Side-chain changes in a nanobody against a Streptomyces DUF397 protein

The target was a DUF397 domain-containing protein from Streptomyces.

Target sequence: MAAAKTTTTAKSAEAKATATEFEFKGATFVIPAPLDLSDDVLDVIEDGGGERAIARAIVGQEQWATYKGLRCTIGEFNDFLDLVSEAAGFGDAGN

Starting nanobody, numbered sequentially along the chain: QVQLQESGGGVVGPGGSLRLACAFSGRFFGLYVMAWFRQTPGEERDFVAAISRDGSSTSYGDFVEGRFTITRDNAKNTVNLQMNFLKPEDTADYYCAAAGRENPSEGVLYWGQGTQVTVSS

Backbone model:
Amino acid sequence: MAAAKTTTTAKSAEAKATATEFEFKGATFVIPAPLDLSDDVLDVIEDGGGERAIARAIVGQEQWATYKGLRCTIGEFNDFLDLVSEAAGFGDAGN
Amino acid sequence: QVQLQESGGGVVGPGGSLRLACAFSGRFFGLYVMAWFRQTPGEERDFVAAISRDGSSTSYGDFVEGRFTITRDNAKNTVNLQMNFLKPEDTADYYCAAAGRENPSEGVLYWGQGTQVTVSS
């Protein structure tokens, strides 16, 4: 059997069909499955937004406010980005 | 910050094959539509191929005539272009591109630096 791209966009959202939770600095974040993401994420990408803007769109306004309340350093933000990227089901964080 | 690095270009005889690779550096690779363009000296970039975010849909420029295949691997952040039955008119610089829109010709967000393909008879 070929491990071909028999996958359609809608269904296989690759390995993730349900939301993923993770803990970060004592707060819980819930990331929707890829096909359940707000299409605001696409607006950000189409406008050339960077990783921070993409992550903000993925987590949504309420969870972003929670994240901002943690008062993270830049290094901690990079850790947060890794978690969001992995939870969103777009492959490993590149590490 | 997205960076694209192409490899795999070279010199080949007519009828030959080459496989180009594009390494995407950054997060969220799977949110981008990926594409290849090509350019000859003197000018305009020509659309070669595009592949949807999840890899399920592809499109090709008319001149490809079924000879090229674009693929992506979202686990490895790579895009490949398999080029078969190469002709002298395929000689060009080939550029990997990342776009936010379904049709990359409407706007490329990030370009690679290009890899030269030369088909000499």
């Amino acid at each position: 059997m070929a491990a071909a791209k028999t996958t359609t966009t809608a269904k296989s959202a690759e390995a993730k069909a349900t939301a993923t939770e993770f803990e970060f600095k004592g707060a819980t974040f819930v990331i929707p499955a890829p096909l359940d993401l707000s299409d605001d994420v696409l607006d950000v990408i189409e406008d050339g937004g960077g990783e921070r803007a993409i992550a903000r769109a993925i987590v949504g306004q309420e969870q972003w406010a929670t994240y901002k309340g943690l008062r993270c350093t830049i290094g901690e933000f990079n850790d947060f980005l890794d978690l969001v990227s992995e939870a969103a089901g777009f492959g490993d964080a590149g590490n | 910050q997205v960076q694209l690095q192409e490899s795999g270009g070279g010199v080949v005889g007519p009828g030959g094959s080459l496989r180009l690779a594009c390494a995407f550096s950054g997060r969220f690779f799977g949110l981008y539509v990926m594409a290849w363009f090509r350019q000859t000296p003197g000018e305009e970039r020509d659309f070669v191929a595009a592949i949807s975010r999840d890899g399920s849909s592809t499109s090709y420029g008319d001149f490809v005539e079924g000879r090229f295949t674009i693929t992506r691997d979202n686990a490895k952040n790579t895009v490949n272009l398999q080029m078969n039955f190469l002709k002298p008119e395929d000689t060009a610089d080939y550029y990997c591109a990342a776009a936010g829109r379904e049709n990359p010709s409407e706007g490329v967000l990030y370009w690679g630096q290009g890899t030269q393909v030369t088909v000499s008879s």

All structures and outcomes here are computed predictions, and none was tested experimentally.

In the first trial, G30Y was predicted to make the nanobody a better binder than the starting design. Glycine 30, in CDR1, had only grazed the target's F90. The tyrosine lay against target residues A88, G89 and F90 and hydrogen-bonded to the backbone of S85. The pose shifted and the binder's L31 lost its packing on F90, but a ring covering this small nonpolar patch probably more than repaid that. G30Y was kept, and this design became the incumbent.

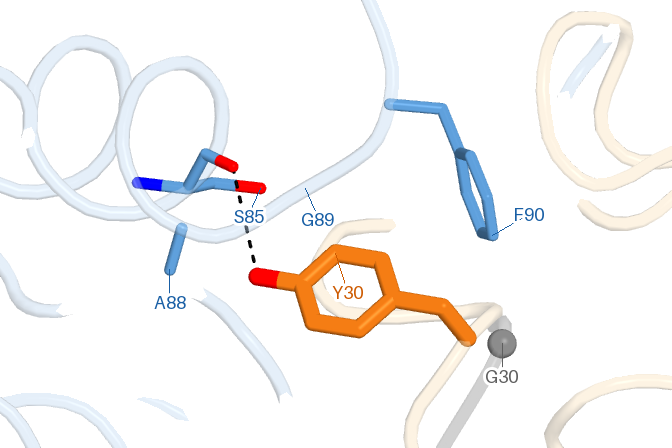
G30Y beside target residues S85, A88, G89 and F90, with the old side chain in gray, the new in orange and the target's residues in blue. The close-ups each come from a single predicted structure, whose polar contacts are dashed; the text follows the consensus of the predictions, so the two can differ.

Introduced into this incumbent, L31F+L109N impaired predicted binding. In CDR1, L31 had rested on the target's I45, and phenylalanine also reached L37, V41, I58 and A88. In CDR3, L109 had brushed the target's I45 and G48, whereas asparagine hydrogen-bonded to the I45 backbone. The binder moved: its Y30 met the target's P34 but lost the bond to S85, and its F28 left the target's V84. The wider hydrophobic contact evidently did not compensate, though neither change could be blamed alone. Both were dropped.

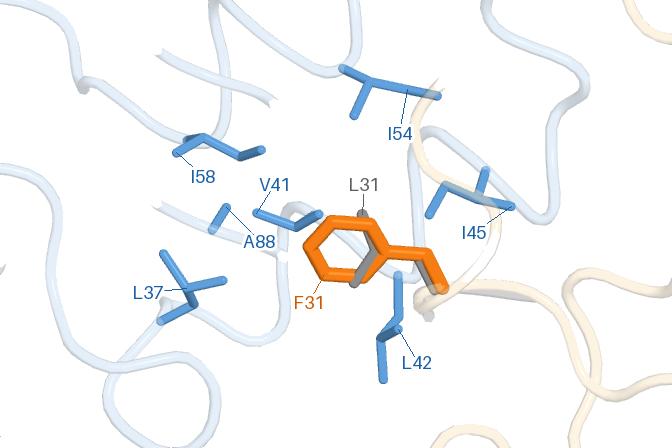
L31F among target residues L37, V41, I45, I58 and A88.

The G26K variant was expected to bind about as tightly as the incumbent. Lysine in CDR1 settled against the target's E51, which glycine had only skimmed, and the binder's R27 gained packing on the target's D82. Despite the opposite charges, the lysine formed no salt bridge, which may be why it added little. It was not kept.

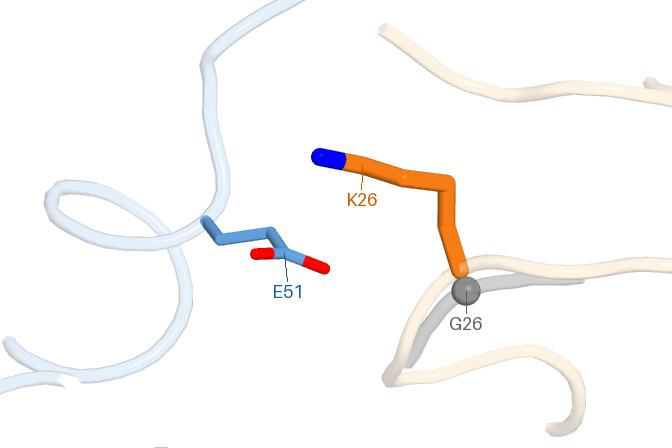
G26K next to the target's E51.

For binding the target, R27Q was predicted to be inferior to the incumbent. This CDR1 arginine had formed salt bridges with the target's E51 and D82 and a hydrogen bond to the N78 backbone. Glutamine preserved the packing on target residues E51, L81 and S85 and hydrogen-bonded to D82 and S85, but lost the bridges and the N78 bond. A neutral amide seemed a poor substitute for a cation between two carboxylates, and arginine stayed.

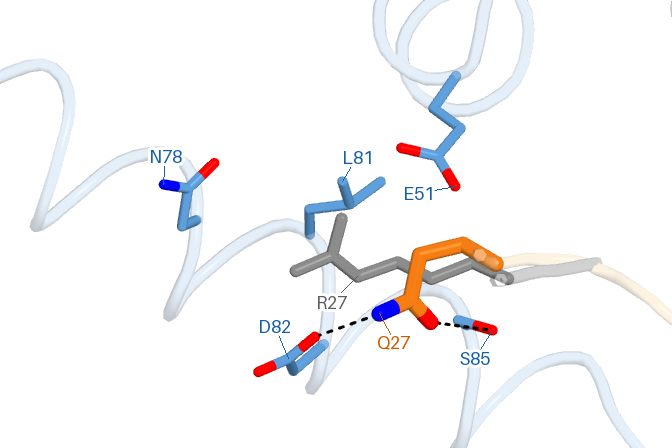
R27Q with target residues E51, N78, L81, D82 and S85.

Introducing F29S+S105T improved modelled binding. Neither position 29 in CDR1 nor 105 in CDR3 touched the target consistently, before or after, and the binder's R27 actually lost a backbone hydrogen bond to the target's E51. The contacts did not explain the gain, nor could it be assigned to either change. Both passed into the new incumbent.

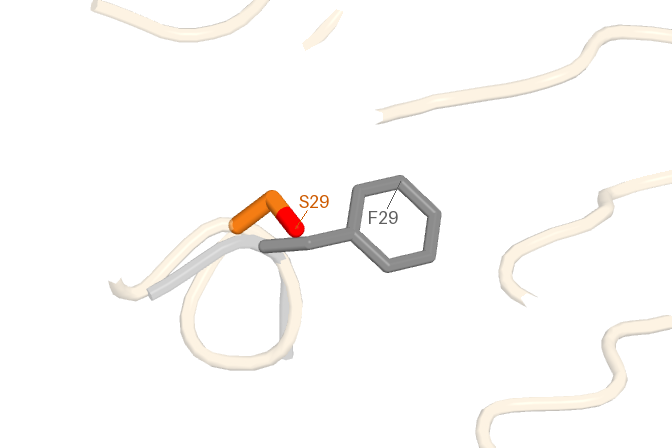
F29S, with no target residue near enough to be drawn.

The F28H variant was expected to bind far more weakly than that incumbent. F28, in CDR1, had nestled among the target's helical residues E51, I54, A55, I58, L81, V84 and S85, with a backbone hydrogen bond to S85. With histidine, the binder could not be placed reliably. A smaller, polar ring probably suited this largely hydrophobic pocket badly, and it was discarded.

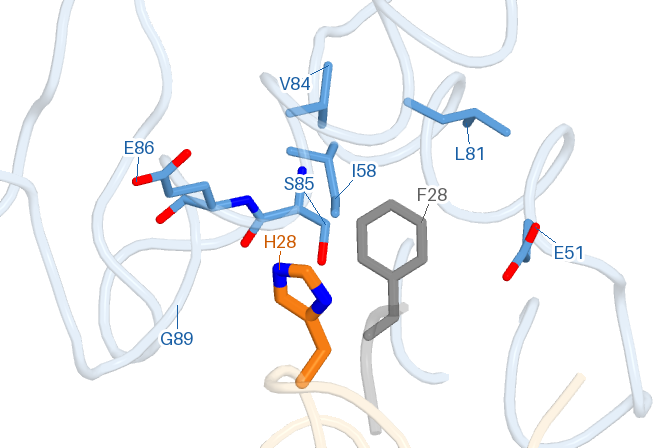
F28H laid onto the earlier design's pose, with target residues including E51, I58, L81, V84 and S85.

In the next trial, R27F+Y32E made the binder far inferior in predicted binding. R27 had paired with the target's E51 and D82, and Y32, also in CDR1, had leaned on the target's I45. The variant had no dependable pose and was dropped. Removing a positive charge and adding a negative one near an acidic surface could both have hurt, but their shares were unknown.

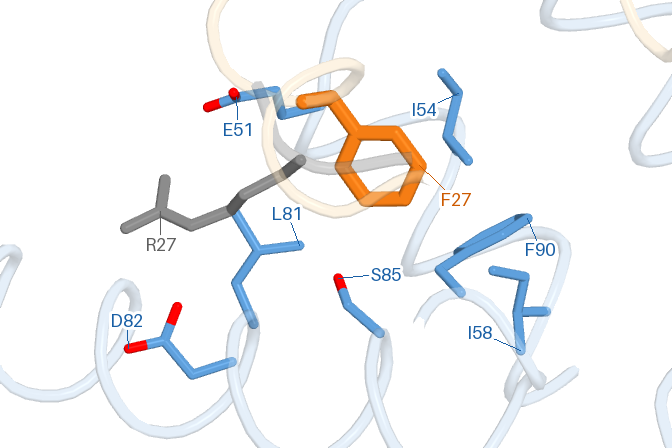
R27F with target residues including E51, L81, D82 and S85.

Placed in CDR3, G100R had essentially no effect on computed binding. Glycine had scarcely reached the target's I45 and E46; arginine lay against both and G48, while the binder's R101 gained a hydrogen bond to the E46 backbone. The cost of ordering a long, flexible side chain may have cancelled these gains. The incumbent stood.

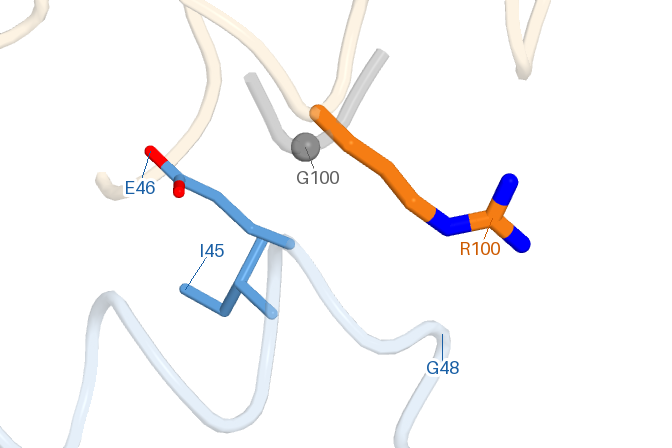
G100R beside target residues I45, E46 and G48.

Much weaker binding was expected of the F28L variant, which was set aside. Where phenylalanine had filled the pocket lined by the target's I54, I58, L81 and V84, leucine gave no trustworthy arrangement of the complex. Hydrophobicity alone therefore seemed insufficient, and the size and flat face of the ring probably mattered too.

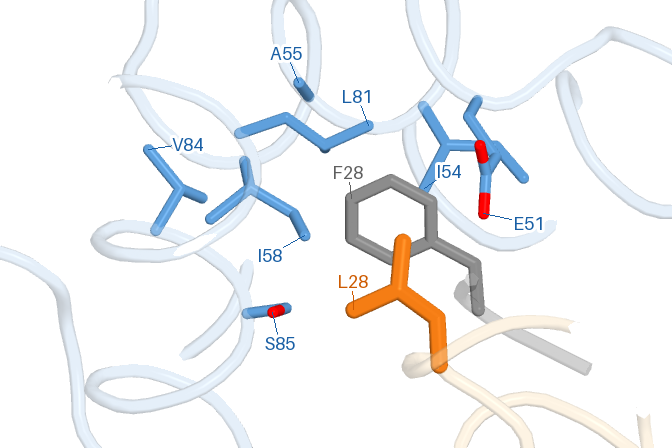
F28L among target residues including I54, A55, I58, L81 and V84.

As a binder, F28V+R101G was predicted to be far inferior to the incumbent. It removed both the ring from the pocket and the CDR3 arginine that had formed a salt bridge with the target's E46, and no convincing pose emerged. Given the leucine result, the still smaller valine could well have been enough to cause this, although the trial did not separate the changes. Neither was kept.

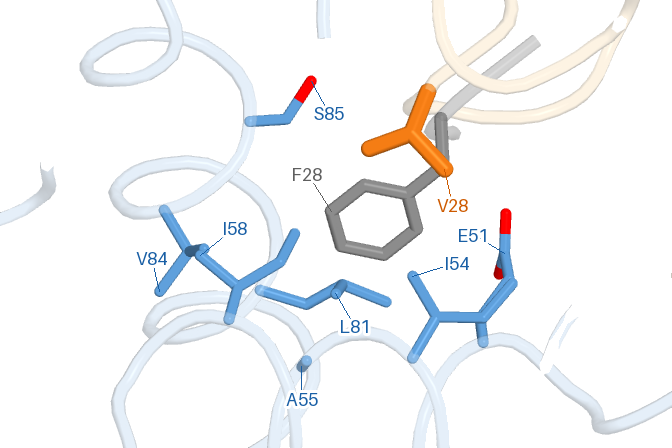
F28V among target residues including I54, A55, I58, L81 and V84.

When introduced, G100E left predicted binding about the same. In place of glycine's glancing contacts, glutamate met the target's L42 but sat near the like charge of E46. The pose shifted, and the binder's F28 lost its packing on target A55 and V84 and its bond to S85. In exchange, binder R27 regained its backbone bond to target E51, while binder L31 and R53 reached target V41 and F90, respectively. Gains and losses apparently balanced, and the change was not adopted.

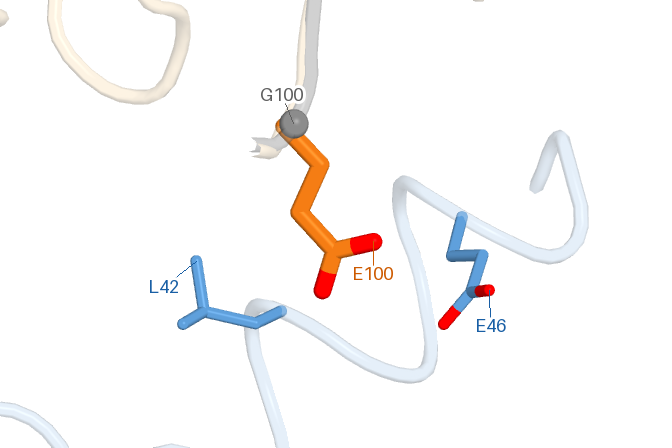
G100E near target residues L42 and E46, with the old binder laid onto the new pose.

The R27Y+D54G variant was expected to bind more weakly than the incumbent. Tyrosine covered target residues E51, L81, D82 and S85 and hydrogen-bonded to D82, but could not replace arginine's salt bridges. In CDR2, glycine gave up D54's contact with the target's L35. The pose moved, bringing the binder's L109 onto the target's I45. The result fitted a need for positive charge at position 27, though D54G may have contributed, and both changes were dropped.

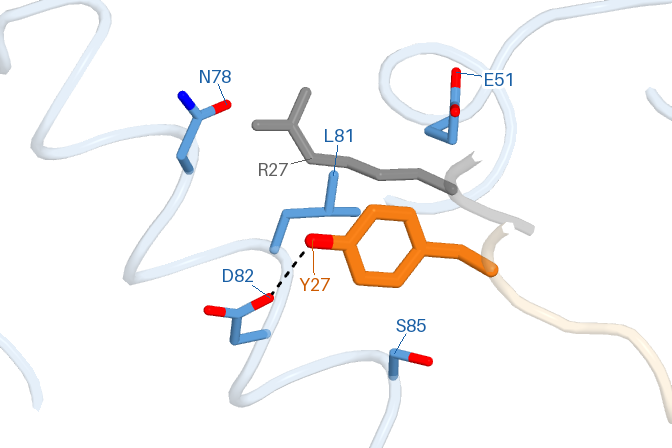
R27Y with target residues E51, N78, L81, D82 and S85.

In terms of predicted binding, F28Y made the nanobody far inferior to the incumbent. Tyrosine still touched the target's E51, I54, I58 and S85, but lost A55, L81, V84 and the backbone bond to S85. The salt bridge from binder R101 to target E46 also went, and new contacts by the binder's R27, L31 and L109 did not make up the difference. The pocket probably could not accommodate a buried hydroxyl, so phenylalanine stayed.

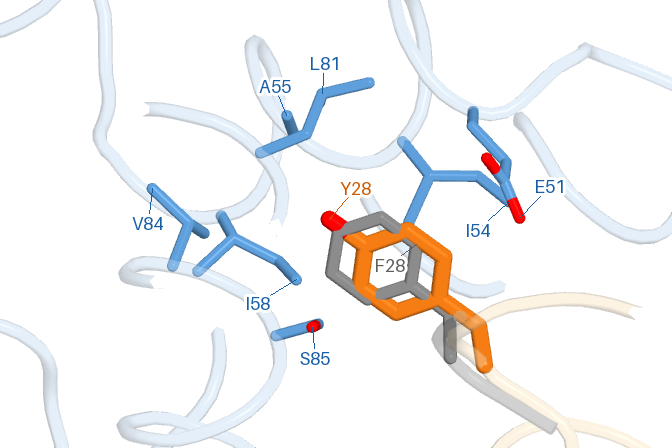
F28Y among target residues including E51, I54, I58, L81 and S85.

Introducing R101T made no appreciable difference to modelled binding. Threonine still rested against the target's E46, though without arginine's salt bridge. That ion pair thus appeared dispensable, unlike those made by the binder's R27. The incumbent was unchanged.

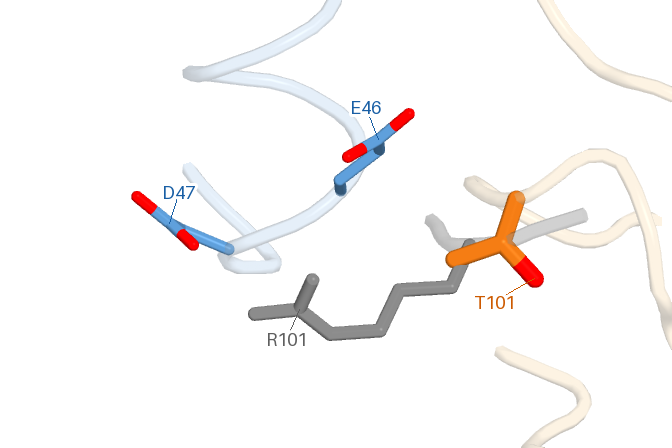
R101T beside target residues E46 and D47.

With L109N alone, the nanobody was expected to bind more weakly. Leucine's light touch on the target's I45 became a hydrogen bond to its backbone, while the binder's F28 lost its backbone bond to the target's S85. The new bond may not have paid for that loss and for stripping water from the amide. The change was rejected, and could also have contributed to the earlier setback with L31F+L109N.

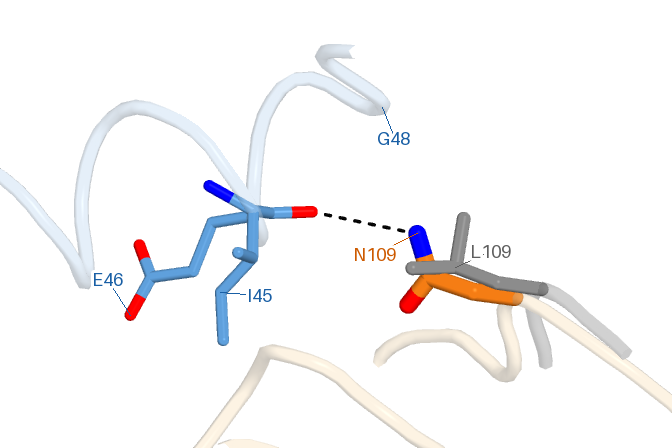
L109N near target residues I45, E46 and G48.

For binding the target, G100P was predicted to be superior to the incumbent. Proline sat against the target's I45, which glycine had only grazed; the pose shifted, and the binder's R101 gained a hydrogen bond to the backbone of target E46. Arginine at position 100 had produced both contacts without benefit, so proline's advantage more likely came from stiffening CDR3. It was kept.

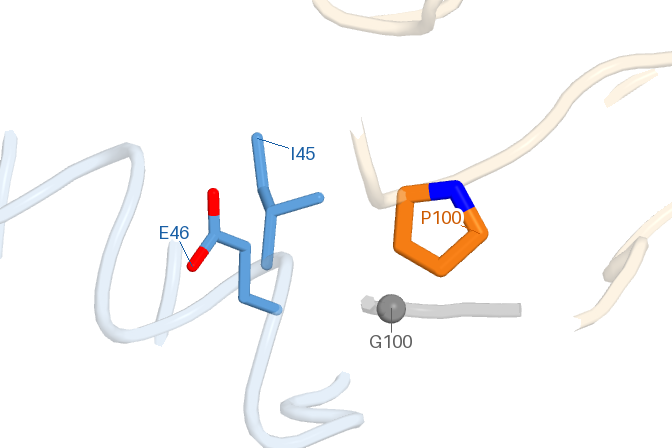
G100P beside target residues I45 and E46.

The best design overall carried F29S+G30Y+G100P+S105T. It was predicted to bind far better than the starting nanobody, with a confidently modelled interface.

Final sequence: QVQLQESGGGVVGPGGSLRLACAFSGRFSYLYVMAWFRQTPGEERDFVAAISRDGSSTSYGDFVEGRFTITRDNAKNTVNLQMNFLKPEDTADYYCAAAPRENPTEGVLYWGQGTQVTVSS

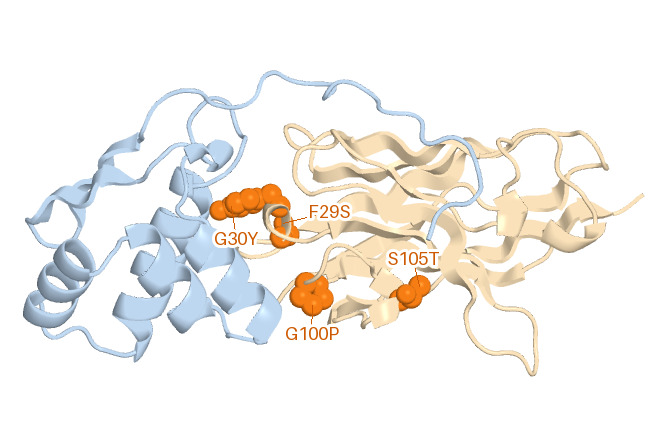
The whole final complex, with the target pale blue, the binder pale orange and the side chains that differ from the start as orange spheres.

Taken together, the predictions favored an interface carried by the binder's CDR1. They called for phenylalanine at 28, in the pocket formed by the target's I54, A55, I58, L81 and V84; arginine at 27, between the target's E51 and D82; and tyrosine at 30, over the target's A88, G89 and F90 and bonded to the S85 backbone. Around the target's I45, the binder's L31 and Y32 were best joined by a compact, rigid proline at 100. Serine at 29 and threonine at 105 were favored as a pair for no evident reason, while positions 26 and 101 tolerated lysine and threonine, respectively. The models argued against a smaller or more polar side chain at 28, loss of the positive charge at 27, and asparagine at 109, and they gave no reason to pursue extra contacts for their own sake.